# Nanobody design review: a tetratricopeptide repeat protein from Gammaproteobacteria

Target, a tetratricopeptide repeat protein: MNSEELYKKAMELESKCEHKAAISTYKEIVKKSNDPRHFIAFGVCLQKCGHWKQSIEVLESGIALKPHYCEGDARLFLAKALFKSGKKGLAIKQWQHVSKMQPEYPSYESVQNEAKKMLAQNA

Starting nanobody (VHH): QLQLVESGGGLVQAGGSLRLSCTASGSYILMGWFRQGPGKEREFVAVISAASGSTYYVDSVKGRFTISRDNAKNTLYLQMNSLKSEDTAVYYCAATTSIYSAFLTYWGKGTRVTVSS

Computed backbone of the complex, before any changes:
């Protein structure tokens, strides 16, 4: 099963609230995938399960792949994990980065607005 | 389940025009077009928000391509004008029920566009 097929399986497992099975599937995906979407979705799944430290590591790995269209998504979720881990200064840096990014499709509007909102509340 | 069916690809001469269609069977928040050229990675082309109607385009297609949709038919269109050889690619319709690009998991099979010089 290729990484995109596994990704669809992981999303289906999450829709059924089978989070442990979804995490196991994501671990398999990231062993052979270079798609930033796969890493970001894994990081989000980990946050839903309260695994903030693992989420930070996975999201940083996704950003290191130099995503062309979901970097802002990744940085918002990274900021959330950093904030929940008590690393407010680092979370602020991520929100600042996102608020200054060039437009990124397709989620640019929501991503920019969220970063600016979080800065207003915390900086 | 969200299903996406593309059509409208084909062979066209440089400077010509082509219109792609994508019919969706479900609800979505973001819907757009991606493409994969020979030996290249899949790249973003254009997106439209179902809620706001806002559109965004990759710089290489601005002014030449227009994304639009027909809500009554639940159909997405990509009007491609002034086509260039570098526009040769398989064009994919993609969609998500999320506001985040990371969850673009609904993809069509693609429709091939070949631009001849």
């Amino acid at each position: 099963m290729n990484s995109e097929e596994l990704y669809k399986k992981a999303m289906e497992l999450e829709s059924k609230c089978e989070h442990k099975a979804a995490i196991s599937t994501y671990k398999e995906i990231v062993k052979k995938s270079n798609d930033p979407r796969h890493f970001i979705a894994f990081g989000v799944c980990l946050q839903k399960c309260g695994h903030w430290k693992q989420s930070i590591e996975v999201l940083e790995s996704g950003i290191a792949l130099k995503p062309h269209y979901c970097e802002g998504d990744a940085r918002l979720f990274l900021a959330k994990a950093l904030f929940k881990s008590g690393k407010k200064g680092l979370a602020i840096k991520q929100w600042q980065h996102v608020s200054k990014m060039q437009p990124e499709y397709p989620s640019y509007e929501s991503v920019q607005n969220e970063a600016k909102k979080m800065l207003a509340q915390n900086a | 389940q969200l299903q996406l069916v593309e059509s409208g690809g084909g062979l066209v001469q440089a400077g010509g025009s082509l219109r792609l269609s994508c019919t969706a069977s479900g609800s979505y928040i973001l819907m757009g077009w991606f493409r994969q050229g020979p030996g290249k990675e899949r790249e973003f082309v254009a997106v439209i928000s179902a809620a706001s109607g806002s559109t965004y385009y990759v710089d290489s297609v601005k002014g030449r391509f227009t994304i639009s949709r027909d809500n009554a038919k639940n159909t997405l269109y990509l009007q491609m004008n002034s086509l260039k050889s570098e526009d040769t690619a398989v064009y994919y319709c993609a969609a998500t029920t999320s506001i985040y690009s990371a969850f673009l998991t609904y993809w069509g099979k693609g429709t091939r566009v070949t631009v001849s010089s």

The site combines helices and loops. The nanobody's CDR3 lies against target helices bearing Y7, M11, R37, I40, A41, V44, D73, F77 and V111, while its framework and the edges of CDR2 meet target Y69, Y105 and P106. Numbering is sequential along each chain, and all mutations are in the binder.

The structures and binding effects described here are all computed, not measured. Each design is built on, and compared with, the incumbent: the best design so far.

## 1. A102D

A102D, in CDR3, is predicted to be strongly deleterious. The alanine rests against target I40, and its backbone hydrogen-bonds to target D73. With aspartate, the binder cannot be placed reliably, plausibly because a larger, negative side chain crowds a nonpolar surface beside another acid. The starting design remains the incumbent.

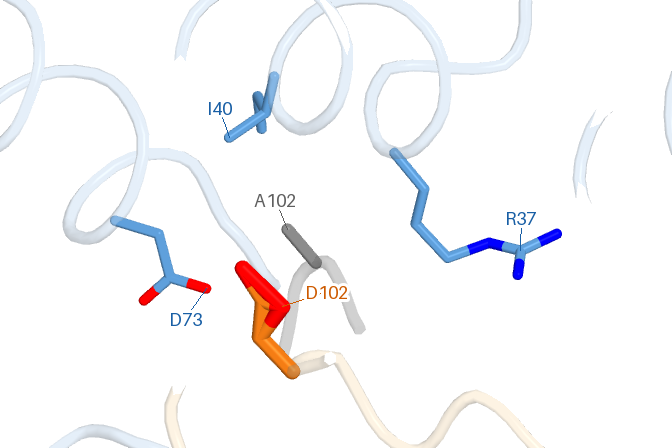
A102D laid onto the earlier pose, with the old side chain gray, the new one orange, and target R37, I40 and D73 blue. These views use one predicted model apiece and draw its polar contacts as dashes; the text counts only contacts that most of the models share.

## 2. S52Y and Y56K

Together, S52Y and Y56K in the CDR2 region are predicted to be strongly deleterious. Binder S52 has no consistent partner, whereas binder Y56 lies against target Y105. The variant has no dependable binding mode, and the effects of added bulk and added charge cannot be separated. Neither mutation is kept.

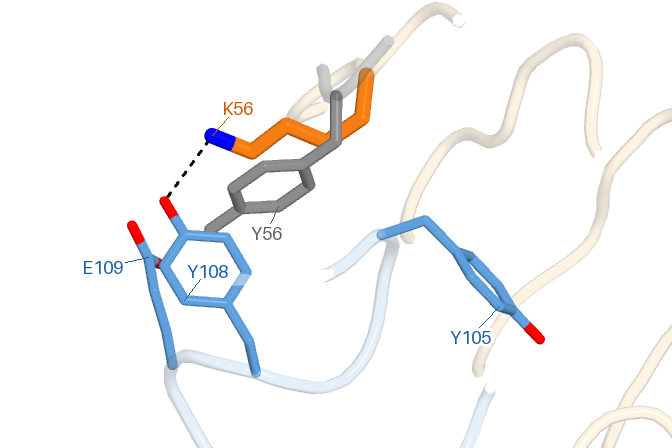
Y56K beside target Y105, Y108 and E109.

## 3. Y100L

The CDR3 mutation Y100L is predicted to be deleterious and is dropped. The tyrosine contacts target D73, F77 and V111; with leucine, the binder's placement becomes uncertain. Leucine is hydrophobic, but probably lacks the reach and flat face to span these residues.

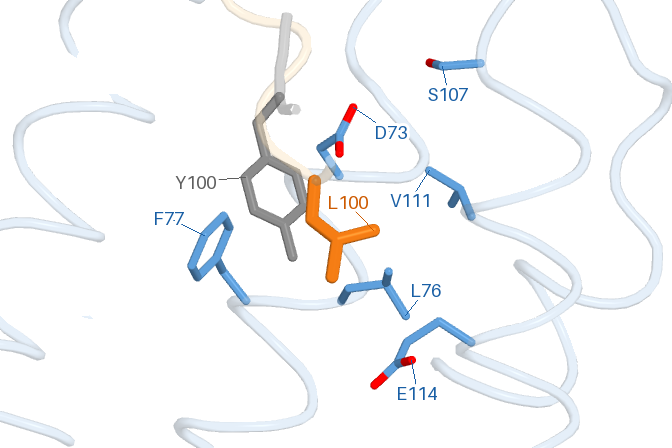
Y100L among target D73, L76, F77 and V111.

## 4. Y100R and A102G

Combining Y100R with A102G is predicted to be highly deleterious. The ring against target F77 and V111 becomes a flexible cation, and the methyl group against target I40 disappears. Either change could explain why no convincing complex emerges. The incumbent stands.

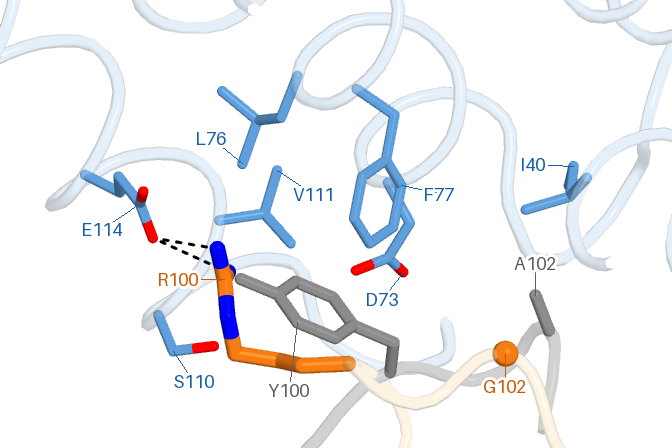
Y100R and A102G with target I40, D73, F77 and V111.

## 5. T105N

Late in CDR3, T105N is predicted to be beneficial. Threonine contacts target Y7 and M11. Asparagine keeps both contacts and adds hydrogen bonds to target Y7 and R37, suggesting that its amide reaches polar partners the shorter hydroxyl cannot. This design becomes the incumbent.

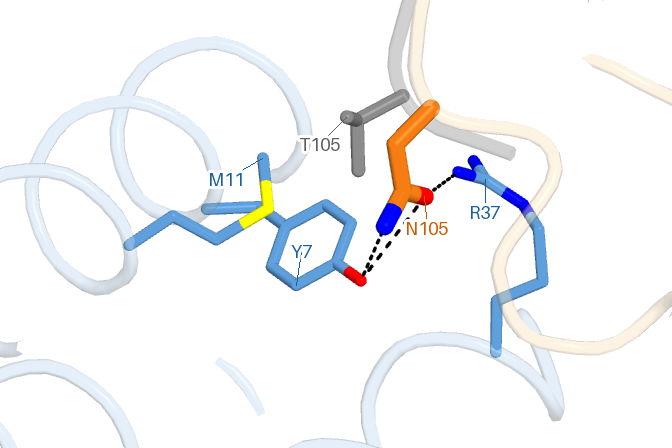
T105N next to target Y7, M11 and R37.

## 6. S98T and S101V

The CDR3 pair S98T and S101V is predicted to be beneficial. Binder position 98 has no lasting target contact with either side chain. At 101, valine gives up the serine's hydrogen bond to target S107, settles against target Y69 and preserves the backbone hydrogen bond to target D73. Binder Y106 also gains contact with target E4.

A nonpolar branch may suit the ring of target Y69, but neither mutation is tested alone, so neither can take the credit. Both are carried forward.

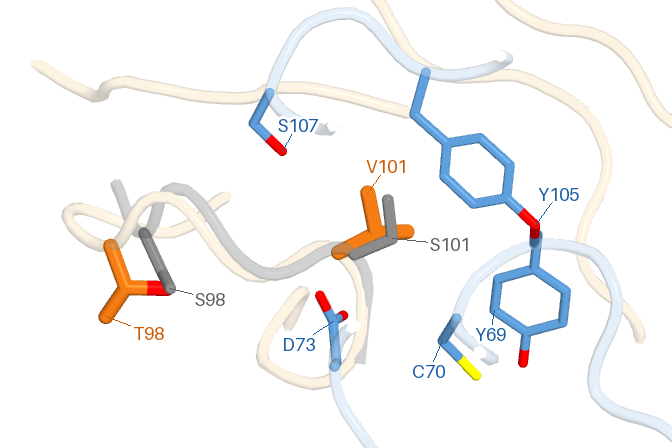
S98T and S101V with target Y69, C70, D73 and S107.

## 7. A102E

A102E is predicted to be severely deleterious, so alanine stays. In the incumbent, it fits against target I40, C70 and D73. The glutamate variant finds no reliable fit. As with aspartate, the likely trouble is excess volume and a negative charge beside target D73.

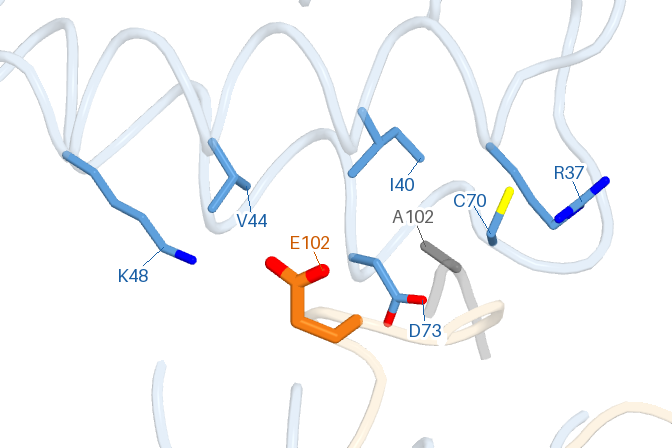
A102E overlaid on the earlier pose, near target I40, V44, C70 and D73.

## 8. Y100A and L104Y

The design carrying Y100A and L104Y is predicted to be strongly deleterious and is set aside. Binder Y100 contacts target D73, F77 and V111, and here also hydrogen-bonds to target E114. Binder L104 engages target R37 through its backbone. The variant's position on the target is unresolved. Losing the ring at 100 is a plausible cause, given design 3, though L104Y may contribute.

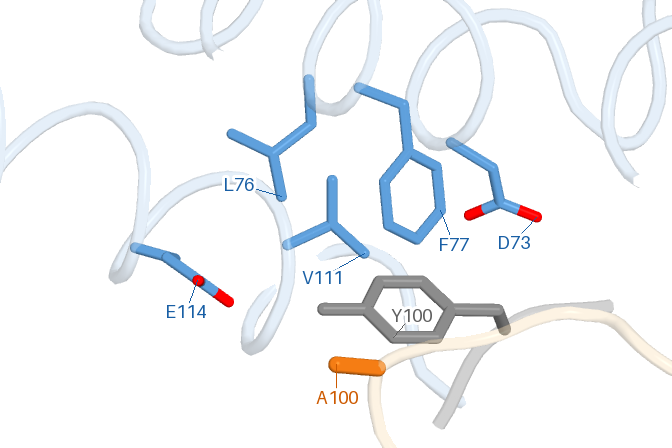
Y100A overlaid on the earlier pose, with target D73, F77, V111 and E114.

## 9. S54D

In CDR2, S54D is predicted to be neutral. Serine and aspartate both touch target P106, so this spot appears to tolerate an acid. A salt bridge forms elsewhere, between binder R42 and target E4, without a clear overall gain. The incumbent keeps serine.

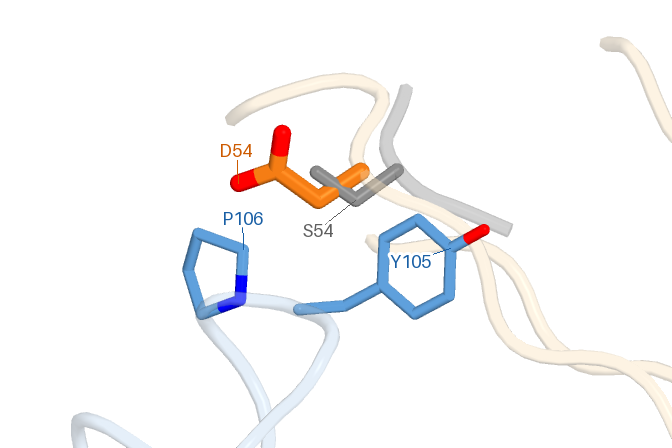
S54D near target Y105 and P106.

## 10. Y56G

Y56G, at the far edge of CDR2, is predicted to be beneficial. Tyrosine lies against target Y69, E104 and Y105, whereas glycine only grazes target E104, Y105 and P106. However, binder F44 gains contact with target Y105, the backbone of binder Y57 hydrogen-bonds to that same residue, and binder E41 bonds to the backbone of target N34. Binder S54 loses contact with target P106.

Removing the ring may let the surrounding surface sit better against the target's loops. The mutation joins the incumbent.

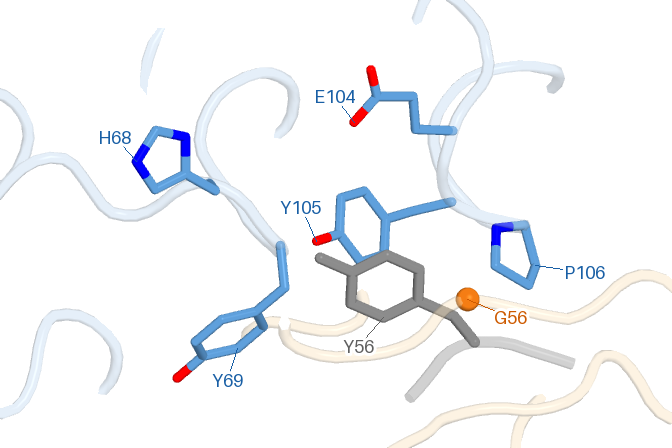
Y56G facing target Y69, E104, Y105 and P106.

## 11. V47P

At the start of CDR2, V47P is predicted to be strongly deleterious. Valine touches target P106, and proline touches target Y105 as well. Binder L30 and S54 gain contacts, but hydrogen bonds from binder E41 to target N34 and from binder L104 to target R37 are lost. Proline lacks a backbone NH and may distort this strand. Valine is retained.

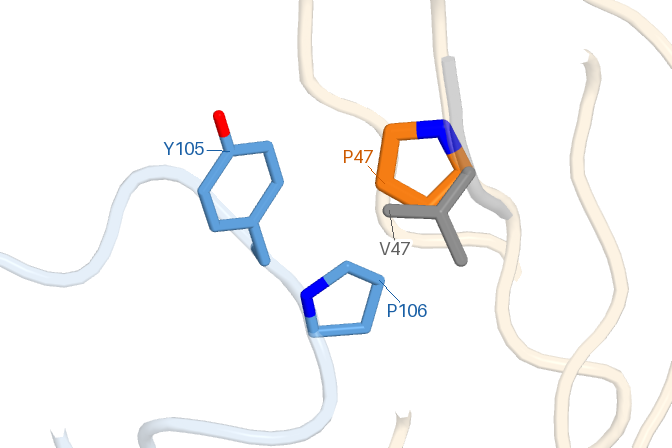
V47P against target Y105 and P106.

## 12. V47M

V47M is predicted to be neutral and is not adopted. Methionine keeps the contact with target P106 and extends to target Y69 and S107, while binder L30 and R42 also gain contacts. The hydrogen bonds lost with proline disappear here too, along with that between binder Y57 and target Y105. Gains may offset losses, and the comparison suggests that proline's penalty involves more than those missing bonds.

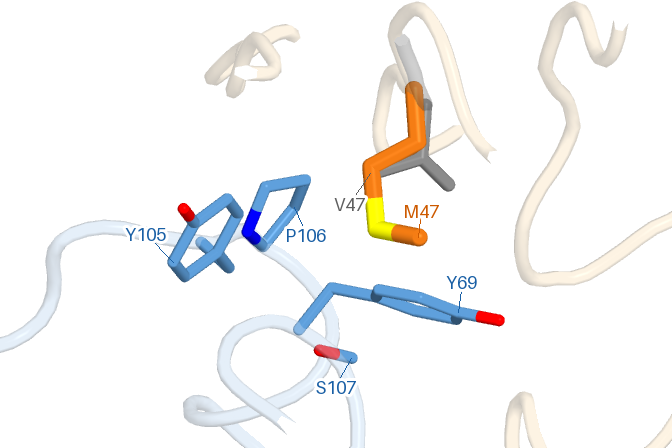
V47M with target Y69, Y105, P106 and S107.

## 13. S49Y and Y100H

Pairing S49Y in CDR2 with Y100H is predicted to be highly deleterious. Binder S49 touches target P106; tyrosine contacts target P106 and S107 and hydrogen-bonds to their backbones. Histidine at 100 keeps target D73 and F77, adding a hydrogen bond to the former, but loses target V111. Binder R42 and S54 gain contacts, while binder E41 and L104 lose their hydrogen bonds.

The smaller ring at 100, the bulk at 49, or both could be responsible. The incumbent is unchanged.

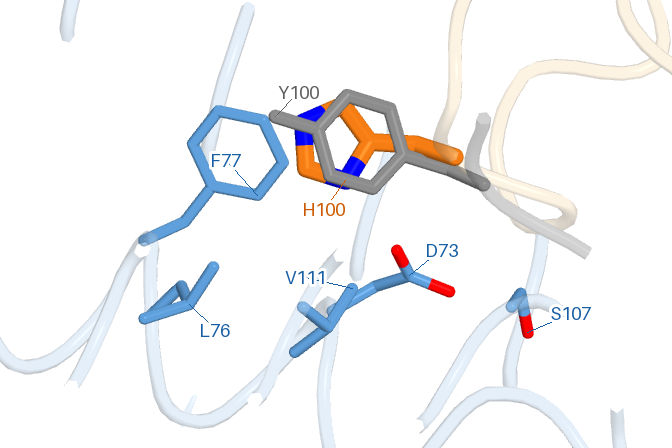
Y100H among target D73, F77, S107 and V111.

## 14. A102G

On its own, A102G is predicted to be strongly deleterious and is discarded. Alanine nestles among target I40, C70 and D73, and without its methyl group no trustworthy complex is modelled. Glycine probably leaves a gap and loosens the backbone that bonds to target D73.

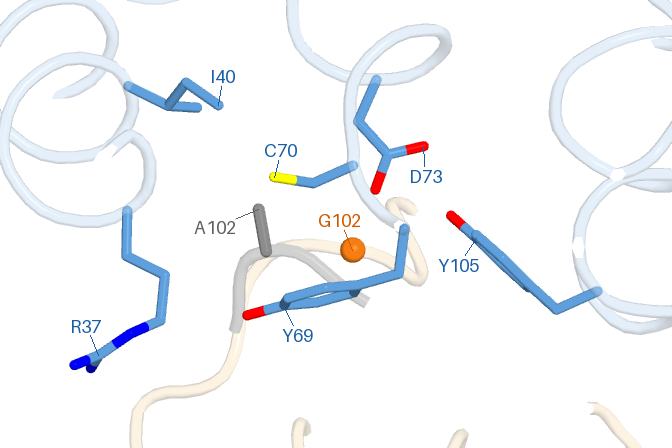
A102G surrounded by target I40, Y69, C70 and D73.

## 15. Y100F

The effect of Y100F is predicted to be neutral. Phenylalanine preserves the contacts with target D73, F77 and V111 and adds target L76. This suggests that the six-membered ring matters and the hydroxyl is dispensable. The incumbent keeps tyrosine.

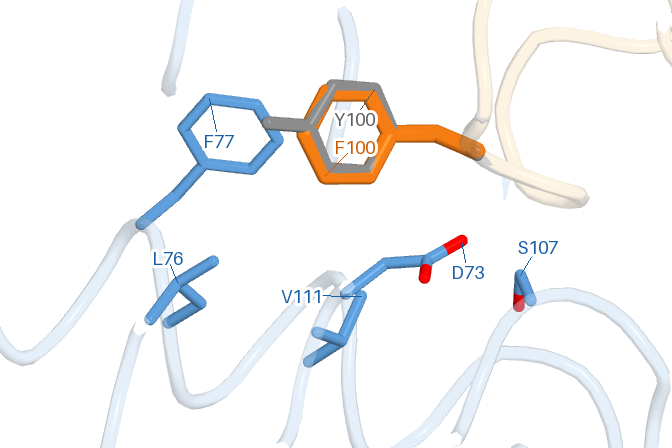
Y100F beside target D73, L76, F77 and V111.

## 16. S49Y and L104D

S49Y with L104D is predicted to be severely deleterious, and neither is kept. In the incumbent, binder S49 touches target P106 and the backbone of binder L104 bonds to target R37. Although an acid might seem suited to that arginine, the variant has no well-defined placement. S49Y also appears in design 13 but never alone, so the cause remains open.

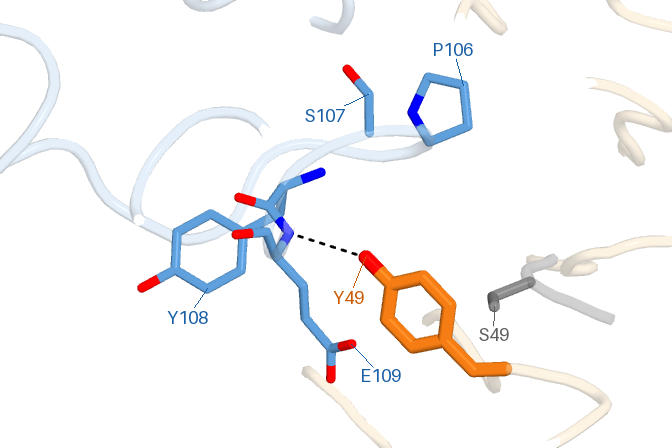
S49Y near target P106, S107, Y108 and E109.

## The resulting design

The best of the series is design 10, which carries Y56G, S98T, S101V and T105N. It is predicted to bind far better than the start, with a confidently modelled interface.

Final sequence: QLQLVESGGGLVQAGGSLRLSCTASGSYILMGWFRQGPGKEREFVAVISAASGSTGYVDSVKGRFTISRDNAKNTLYLQMNSLKSEDTAVYYCAATTTIYVAFLNYWGKGTRVTVSS

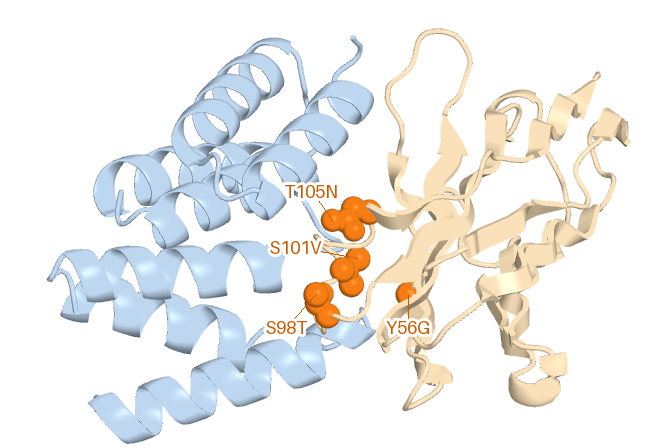
The whole final complex, with the target pale blue, the binder pale orange and side chains that differ from the start as orange spheres.

## What this target wants from a binder

The predictions favor a CDR3 whose backbone hydrogen-bonds to target D73 at binder positions 101 and 102, and to target R37 at 104. They favor tyrosine or phenylalanine at 100, alanine at 102, and asparagine at 105 against target Y7 and M11. Valine at 101 is supported only together with threonine at 98. Binder F103 covers target A41, V44 and F77, although no alternative is tested.

Around target Y69, Y105 and P106, the modelled interface uses binder F34, F44, V47 and S49 and the backbone of Y57. Glycine is favored over tyrosine at binder position 56, while methionine at 47 and aspartate at 54 are tolerated.

The predictions argue against acids or glycine at binder position 102, leucine at 100 and proline at 47. Y100R, Y100A, Y100H, S49Y, S52Y, Y56K, L104Y and L104D also warrant caution, though each appears only as half of a deleterious pair.